Side-chain changes in a minibinder for a WXG100 protein of Heyndrickxia coagulans

A tryptophan, the W of the family's WXG motif, sits in a loop at one end of a long, largely hydrophobic helical site. It belongs to the target, a WXG100 family type VII secretion target from Heyndrickxia coagulans, which is paired here with a 70-residue minibinder. All structures and binding effects described here are computed, not measured.

Target sequence: MNVPSDVLQAKDQNKNGPGADQNVFLHRLKKTKPSQLSTELSFTTAQKDKMMVAGQIRMTPEELKAKAQRYGNAGQQIEQLLRDLTNLQNELRGEWEGRAFQGFDDQFNQLKPKVQNFAQLMHDINTQLNKTADAVAQHDEELSRNFGLQ

Starting binder sequence: MKEKKLKSLESALKSIYKKLEKLIYFDFDDLEEYGPDFFSEVRKELDEIYEEFNPLFKKFARIVKKRKKK

Computed backbone of the complex, before any changes:
Amino acid sequence: MNVPSDVLQAKDQNKNGPGADQNVFLHRLKKTKPSQLSTELSFTTAQKDKMMVAGQIRMTPEELKAKAQRYGNAGQQIEQLLRDLTNLQNELRGEWEGRAFQGFDDQFNQLKPKVQNFAQLMHDINTQLNKTADAVAQHDEELSRNFGLQ
Amino acid sequence: MKEKKLKSLESALKSIYKKLEKLIYFDFDDLEEYGPDFFSEVRKELDEIYEEFNPLFKKFARIVKKRKKK
Repeated sequence: MNVPSDVLQAKDQNKNGPGADQNVFLHRLKKTKPSQLSTELSFTTAQKDKMMVAGQIRMTPEELKAKAQRYGNAGQQIEQLLRDLTNLQNELRGEWEGRAFQGFDDQFNQLKPKVQNFAQLMHDINTQLNKTADAVAQHDEELSRNFGLQ
Repeated sequence: MKEKKLKSLESALKSIYKKLEKLIYFDFDDLEEYGPDFFSEVRKELDEIYEEFNPLFKKFARIVKKRKKK
């Protein structure tokens, strides 16, 4: 995978303000799997819009934050799984020689990127649900000020 | 490979397997509201991870069984 120009776009000085988490998210996607992750497993624009609408209609900011925390915790658990797999691979490398280890090592090397991508997907869901919660909270504040509901 | 080290490696692999099993039972039902295609894709990716891990676990178990015979 060789699409360096996408990385340059991700470095576009959008590091401050409300979009900062989104820019970090896009940068990580392009660095890890630029085009494939953003088209297949990452959130599409339509999926992001649908999550925003569903959150605004059905859920409080607190409920959305609780849901987001579940996915953040899952992402951390999957990252620990990746570390455990890597530690096991390293321990086996120290204990085994020859073709038995090489086949095992090859299977680990095929598995680990998929585990990493799934962890990132969980973190991406966490990020989008938190952004939806913030948008819902801001909308509720605007309604309270406009109608005197506080 | 010493028997004590082999048991430690076996225990580590079992721990990894249990962590993966917990992820399979993770409740993704709230993703259905965001679209059945997205929900199905998330479950498919997790199932693929499990299916790729399973042969590794079985291969390791066979190696452990052979070492215990010696």

The binder's first and third helices lie along the site, with both chain ends near target Trp96, while a loop and the short second helix cover target Tyr71. Every change is made in the binder, and each mutant is compared with its parent, the best design up to that point.

With Glu33→Met + Leu46→Phe, the binder is expected to bind about as tightly as the parent. In helix 2, position 33 trades a salt bridge to target Arg58 for nonpolar contact with target Met59 and Leu64. In helix 3, Phe46 meets target Phe118 as the leucine did. Gains and losses may cancel, and the parent is kept.

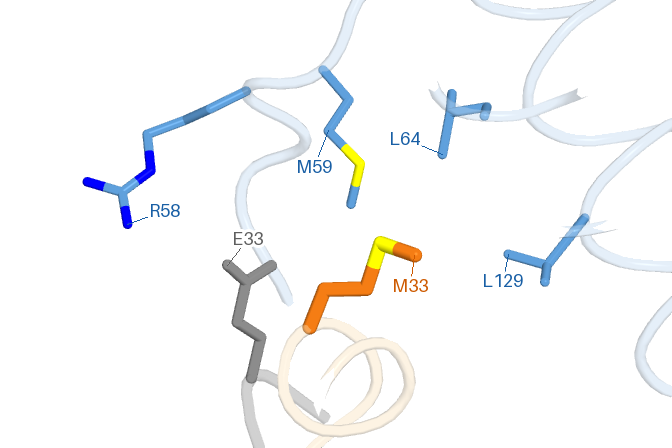
Glu33→Met beside target Arg58, Met59, Leu64 and Leu129, with the old side chain in gray, the new in orange and target residues in blue. These views use one predicted model apiece and draw its polar contacts as dashes; the text goes by what most predictions agree on, which may be fewer bonds.

Engineered into the parent, Glu33→Asp + Phe53→Tyr + Phe60→Met is predicted to loosen binding greatly. The mutant cannot be placed reliably, so only the old contacts offer clues. Glu33 pairs with target Arg58, while in helix 3 Phe53 rests against target Leu85 and Leu111, and Phe60 against target Leu92, Trp96 and Phe104. A hydroxyl between leucines could be costly, as could a flexible methionine, but neither is tested alone.

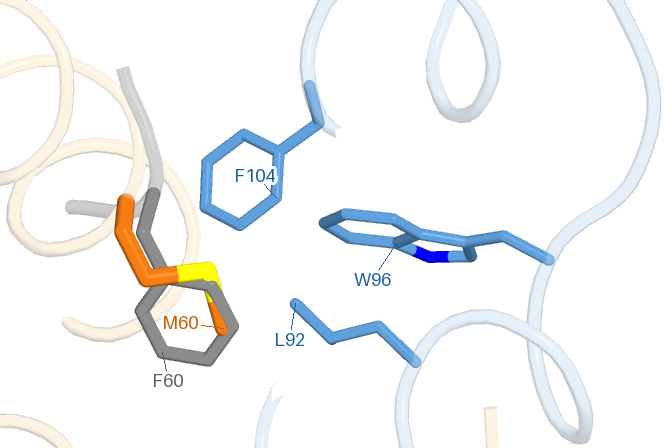
Phe60→Met near target Leu92, Trp96 and Phe104, with the mutant overlaid on the parent's pose.

For Asp27→Met + Asp30→Leu + Phe60→Met against the parent, the predicted advantage lies heavily with the parent. Again no dependable binding geometry emerges. In the parent, loop residue Asp27 makes a backbone hydrogen bond with target Arg70, and Asp30 of helix 2 forms salt bridges to target Lys67 and Arg70 and a hydrogen bond to target Tyr71. Leucine cannot supply those side-chain bonds, although the recurring Met60 is also suspect.

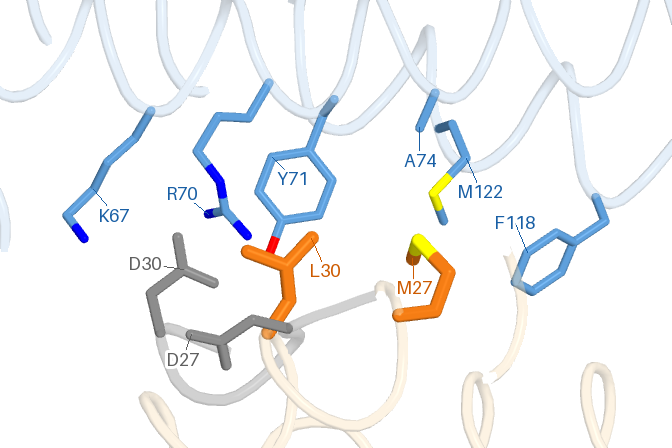
Asp30→Leu and Asp27→Met, overlaid on the parent's pose near target Lys67, Arg70 and Tyr71.

The Leu46→Ile + Leu56→Thr mutant should, by prediction, bind less avidly than the parent. Ile46 still touches target Phe118. Further along helix 3, Leu56 lies against target Phe104, Gln107 and Phe108, whereas threonine offers only a hydrogen bond to the glutamine. That is probably poor compensation for uncovering the rings, and both new residues are β-branched, which helices tend to disfavor.

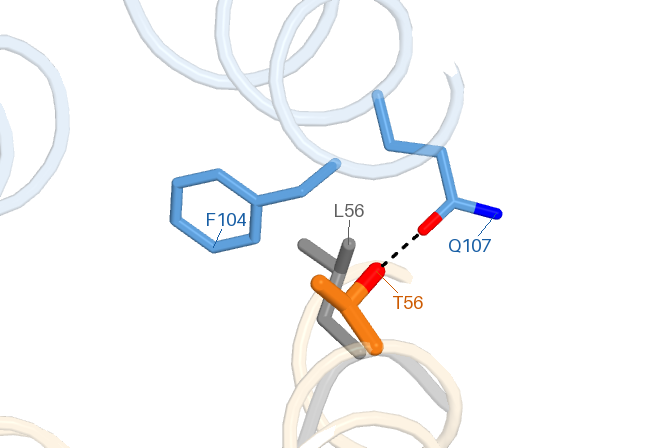
Leu56→Thr beside target Phe104 and Gln107, with the parent overlaid on the new pose.

With Met1→Ser + Phe26→Met + Glu52→Met, the binder is expected to bind roughly as well as before. Ser1 lets go of target Glu95 and Trp96, while Met26, in the loop, keeps the phenylalanine's contacts with target Arg70, Tyr71 and Ala74. In helix 3, Met52 gives up the salt bridge to target Lys114 but lies along it and target Gln110 and Leu111. New packing may offset the losses, and the parent stays.

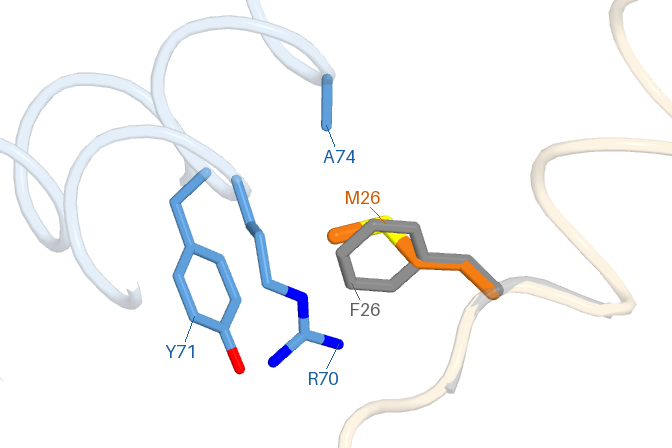
Phe26→Met against target Arg70, Tyr71 and Ala74, with the parent overlaid on the new pose.

Introducing Lys5→Gln + Asp30→Gln + Tyr34→Glu is predicted to weaken binding sharply. No trustworthy complex results. The glutamines remove the charges that pair Lys5, in helix 1, with target Glu91 and Asp30 with target Lys67 and Arg70. Glu34 brings a charge to where the helix 2 tyrosine covers target Met51, Ala54 and Leu129. Any of these could be responsible.

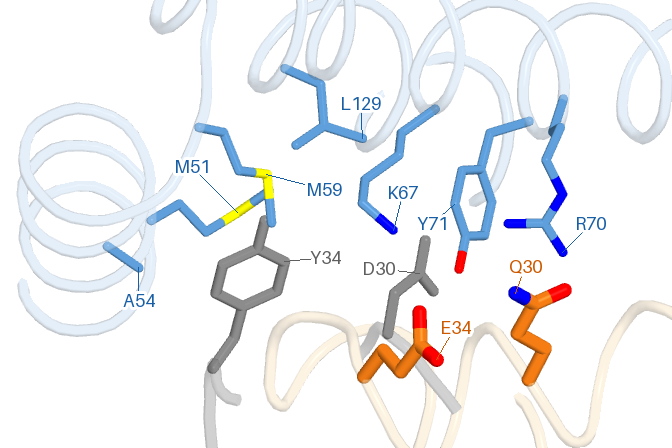
Tyr34→Glu and Asp30→Gln, overlaid on the parent's pose near target Met51, Ala54, Lys67, Arg70 and Leu129.

Comparing Leu31→Asp + Ile49→Val with the parent, the prediction strongly favors the parent. The mutant's position on the target is uncertain. Leu31 of helix 2 normally contacts target Tyr71 and Ile125, where burying a carboxylate would be expensive. That seems a likelier cause than shortening Ile49, which in helix 3 touches target Lys114, Val115 and Phe118.

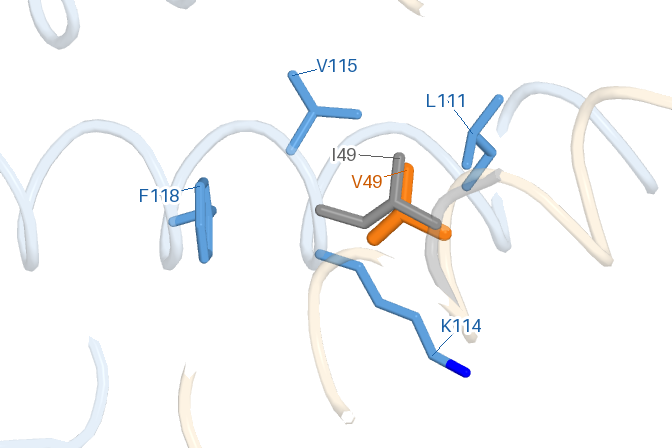
Ile49→Val near target Leu111, Lys114, Val115 and Phe118, with the mutant overlaid on the parent's pose.

The Leu23→Ile + Leu31→Lys mutant should have lower predicted affinity than the parent. In helix 1, Ile23 loses the leucine's contact with target Ile78 and only grazes target Ala74. Lys31 finds no lasting partner, and neighboring Asp30 parts from target Arg70 and Tyr71. Together with the aspartate result, this suggests that position 31 is ill suited to either charge.

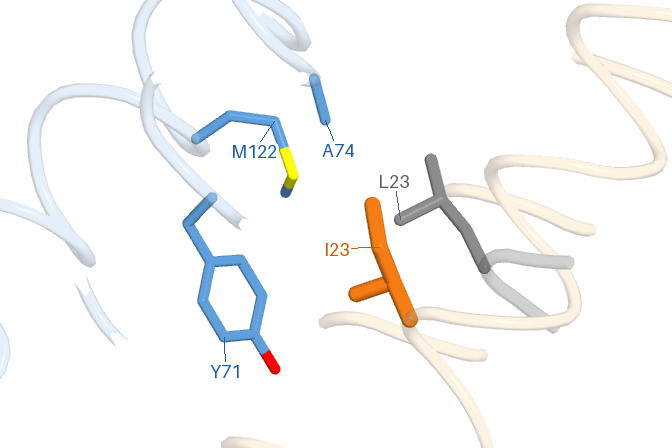
Leu23→Ile near target Tyr71, Ala74 and Met122, with the parent overlaid on the new pose.

With Phe39→Tyr + Phe60→Ile + Ile63→Leu, all in helix 3, the binder is expected to bind more tightly. Position 39 has no persistent target contact with either ring. Ile60 keeps target Leu92 and Phe104 and exchanges target Trp96 for Phe108, while position 63 moves from target Trp96 to Phe104. The aliphatic pair may nest better among these aromatics, though no single change can be credited. This mutant becomes the parent.

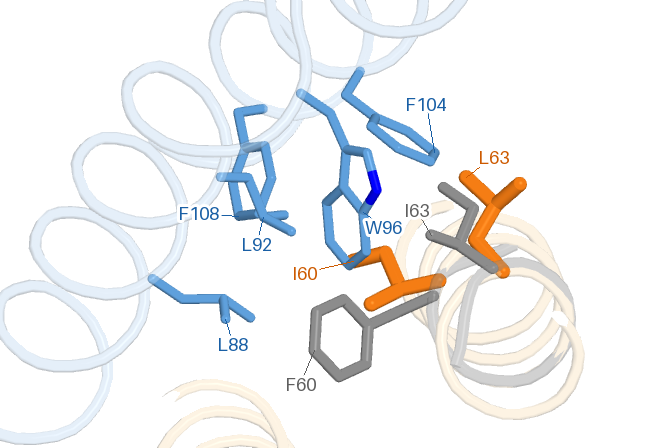
Phe60→Ile and Ile63→Leu among target Leu92, Trp96, Phe104 and Phe108, with the previous parent overlaid on the new pose.

Engineered into the new parent, Leu9→Ser + Lys59→Ala loosens predicted binding. Leu9 of helix 1 spans target Glu91, Leu92 and Trp96, but serine reaches only the leucine. Ala59 in helix 3 retains contact with target Phe104, although adjacent Ile60 slips off target Phe108. A small polar residue at position 9 probably leaves this hydrophobic corner underfilled.

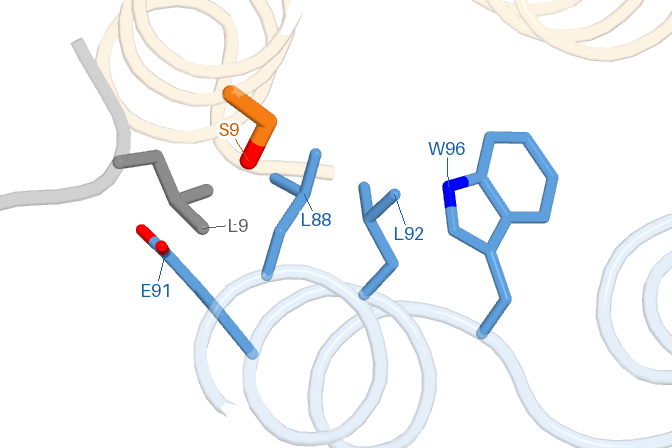
Leu9→Ser beside target Leu88, Glu91, Leu92 and Trp96.

Between Lys5→Leu + Leu46→Ile + Phe53→Trp and the parent, the parent has a large predicted advantage. Leu5 touches target Glu91 and Leu92 but forfeits the salt bridges to target Glu91 and Glu95. Ile46 stays on target Phe118. Trp53 leaves target Leu85 and lies against target Leu111, Lys114 and Val115, perhaps because it is too large for the phenylalanine's place.

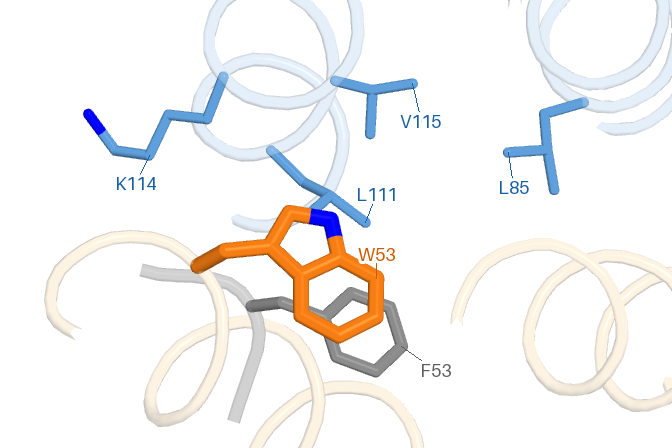
Phe53→Trp among target Leu85, Leu111, Lys114 and Val115.

The Leu13→His + Ser40→Ala mutant should bind less avidly than the parent, according to the prediction. Leu13 in helix 1 only brushes target Leu88, and histidine makes no stable contact. Position 40 in helix 3 has no consistent partner before or after. The contacts explain little here, and a polar ring may instead disturb the binder's own packing.

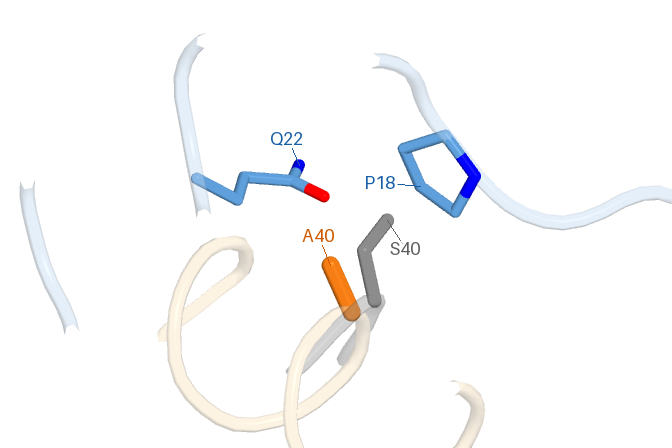
Ser40→Ala with target Pro18 and Gln22, the parent overlaid on the new pose.

With Ala12→Leu + Phe38→Tyr, the binder is expected to grip the target more tightly. In helix 1, Ala12 scarcely reaches target Leu88, whereas leucine lies against target Asp84, Asn87 and Leu88. In helix 3, Tyr38 keeps target Ile125 and swaps target Phe43, Gln47 and Met51 for Leu121 and Gln128. Binder Ser15 also gains a hydrogen bond to target Asp84. Filling a gap and presenting a hydroxyl at a partly polar edge could both help, and both changes are carried forward.

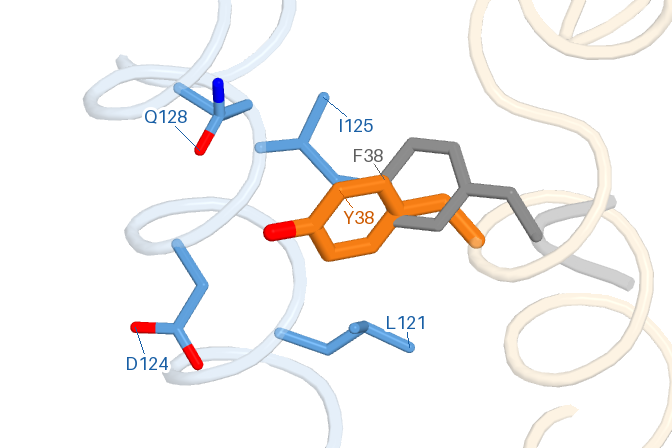
Phe38→Tyr against target Leu121, Asp124, Ile125 and Gln128, with the previous parent overlaid on the new pose.

Adding Leu12→Phe + Glu21→Lys to this parent is predicted to weaken binding. Phe12 touches the same target residues as leucine, and position 21, also in helix 1, remains out of steady contact. However, Ser15 loses its hydrogen bond to target Asp84, and Ile16 and Lys19 withdraw from target Leu81. The bulkier ring may displace the helix, though the charge reversal could contribute.

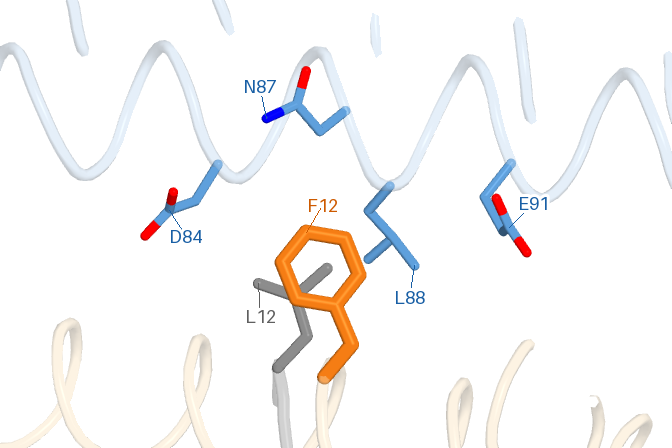
Leu12→Phe beside target Asp84, Asn87, Leu88 and Glu91.

For Leu13→Phe + Ile16→Thr + Val42→Ile against the parent, predicted binding favors the parent by a wide margin. Phe13 only skims target Leu88, which Leu13 now contacts fully. Position 16, midway along helix 1, keeps target Leu81 and Leu85 but loses target Asp84 and Leu88. Ile42 in helix 3 preserves the valine's contacts with target Phe118 and Leu121, so poorer coverage of the target's leucines is the more plausible cause.

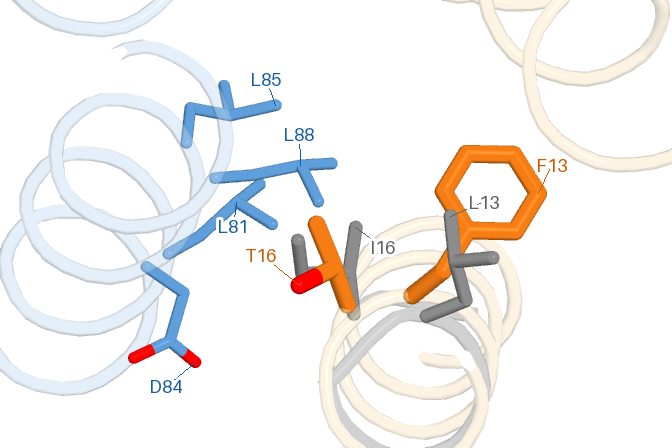
Ile16→Thr and Leu13→Phe along target Leu81, Asp84, Leu85 and Leu88, with the parent overlaid on the new pose.

The Leu23→Asn + Glu51→Tyr mutant should have far lower predicted affinity than the parent. Leu23 bridges target Ile78 and Phe118, while asparagine leaves the isoleucine and sets a polar amide against target Phe118 and Met122. Position 51 in helix 3 loses only a glancing contact with target Val7. As with Ile23, separation from target Ile78 accompanies the decline, suggesting that leucine's shape matters as well as its hydrophobicity.

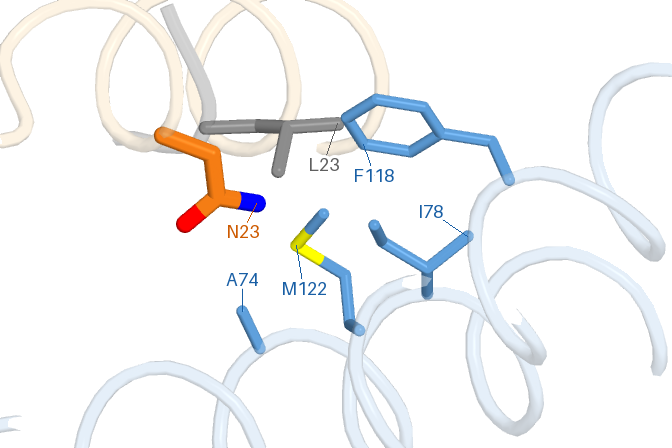
Leu23→Asn near target Ala74, Ile78, Phe118 and Met122, with the parent overlaid on the new pose.

With Phe28→Tyr + Gly35→Phe, both in loops, the binder is expected to bind more tightly. Tyr28 keeps target Tyr71 and Met122 and also reaches target Phe118. Gly35 has no lasting contact, but phenylalanine covers target Gln128, Leu129 and Thr132, and neighboring Tyr34 gains a hydrogen bond to the backbone of target Arg58. The enlarged interface probably helps, although the changes are not separated. Both are retained.

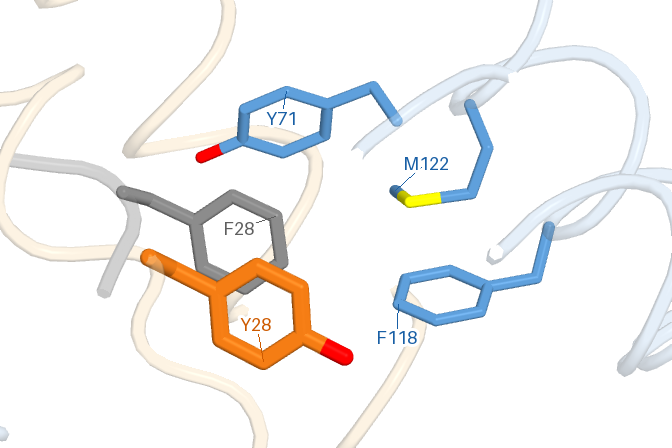
Phe28→Tyr among target Tyr71, Phe118 and Met122.

This last mutant is the best design overall. It carries Ala12→Leu + Phe28→Tyr + Gly35→Phe + Phe38→Tyr + Phe39→Tyr + Phe60→Ile + Ile63→Leu, has a confidently modelled interface, and is predicted to bind far better than the starting design.

Final binder sequence: MKEKKLKSLESLLKSIYKKLEKLIYFDYDDLEEYFPDYYSEVRKELDEIYEEFNPLFKKIARLVKKRKKK

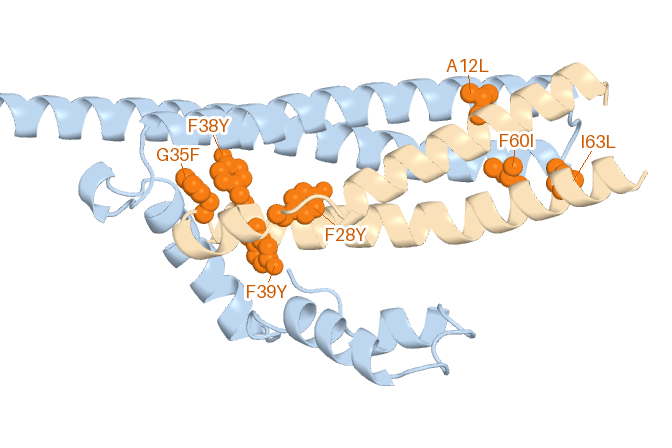
The final complex, with the target in pale blue, the binder in pale orange and side chains that differ from the start as orange spheres.

The predictions favor a long hydrophobic face with closely fitted side chains, although every assignment rests on changes made in groups. In helix 1, they favor leucine at binder positions 9, 12 and 13 and isoleucine at 16, covering target Leu81, Leu85, Leu88 and Leu92, with Leu23 reaching target Ile78. In helix 3, they favor Ile49 and Phe53 near target Val115 and Leu111, and aliphatic residues at 56, 60 and 63 against target Trp96, Phe104 and Phe108. At the opposite end, they favor a nonpolar residue at 31 and aromatic rings at 28, 35 and 38, spanning target Tyr71 and the helix from target Phe118 to Thr132.

Around this face, the predictions favor complementary charges, with binder Lys5 facing target Glu91 and Glu95 and binder Asp30 facing target Lys67 and Arg70. The salt bridges from binder positions 33 and 52 appear more exchangeable. The changes to avoid are those seen in mutants with weaker predicted binding: neutralizing positions 5 or 30, placing polar or charged residues at 9, 13, 16, 23, 31 or 56, using isoleucine at 23 or 46 or methionine at 60, and enlarging Leu12, Leu13 or Phe53.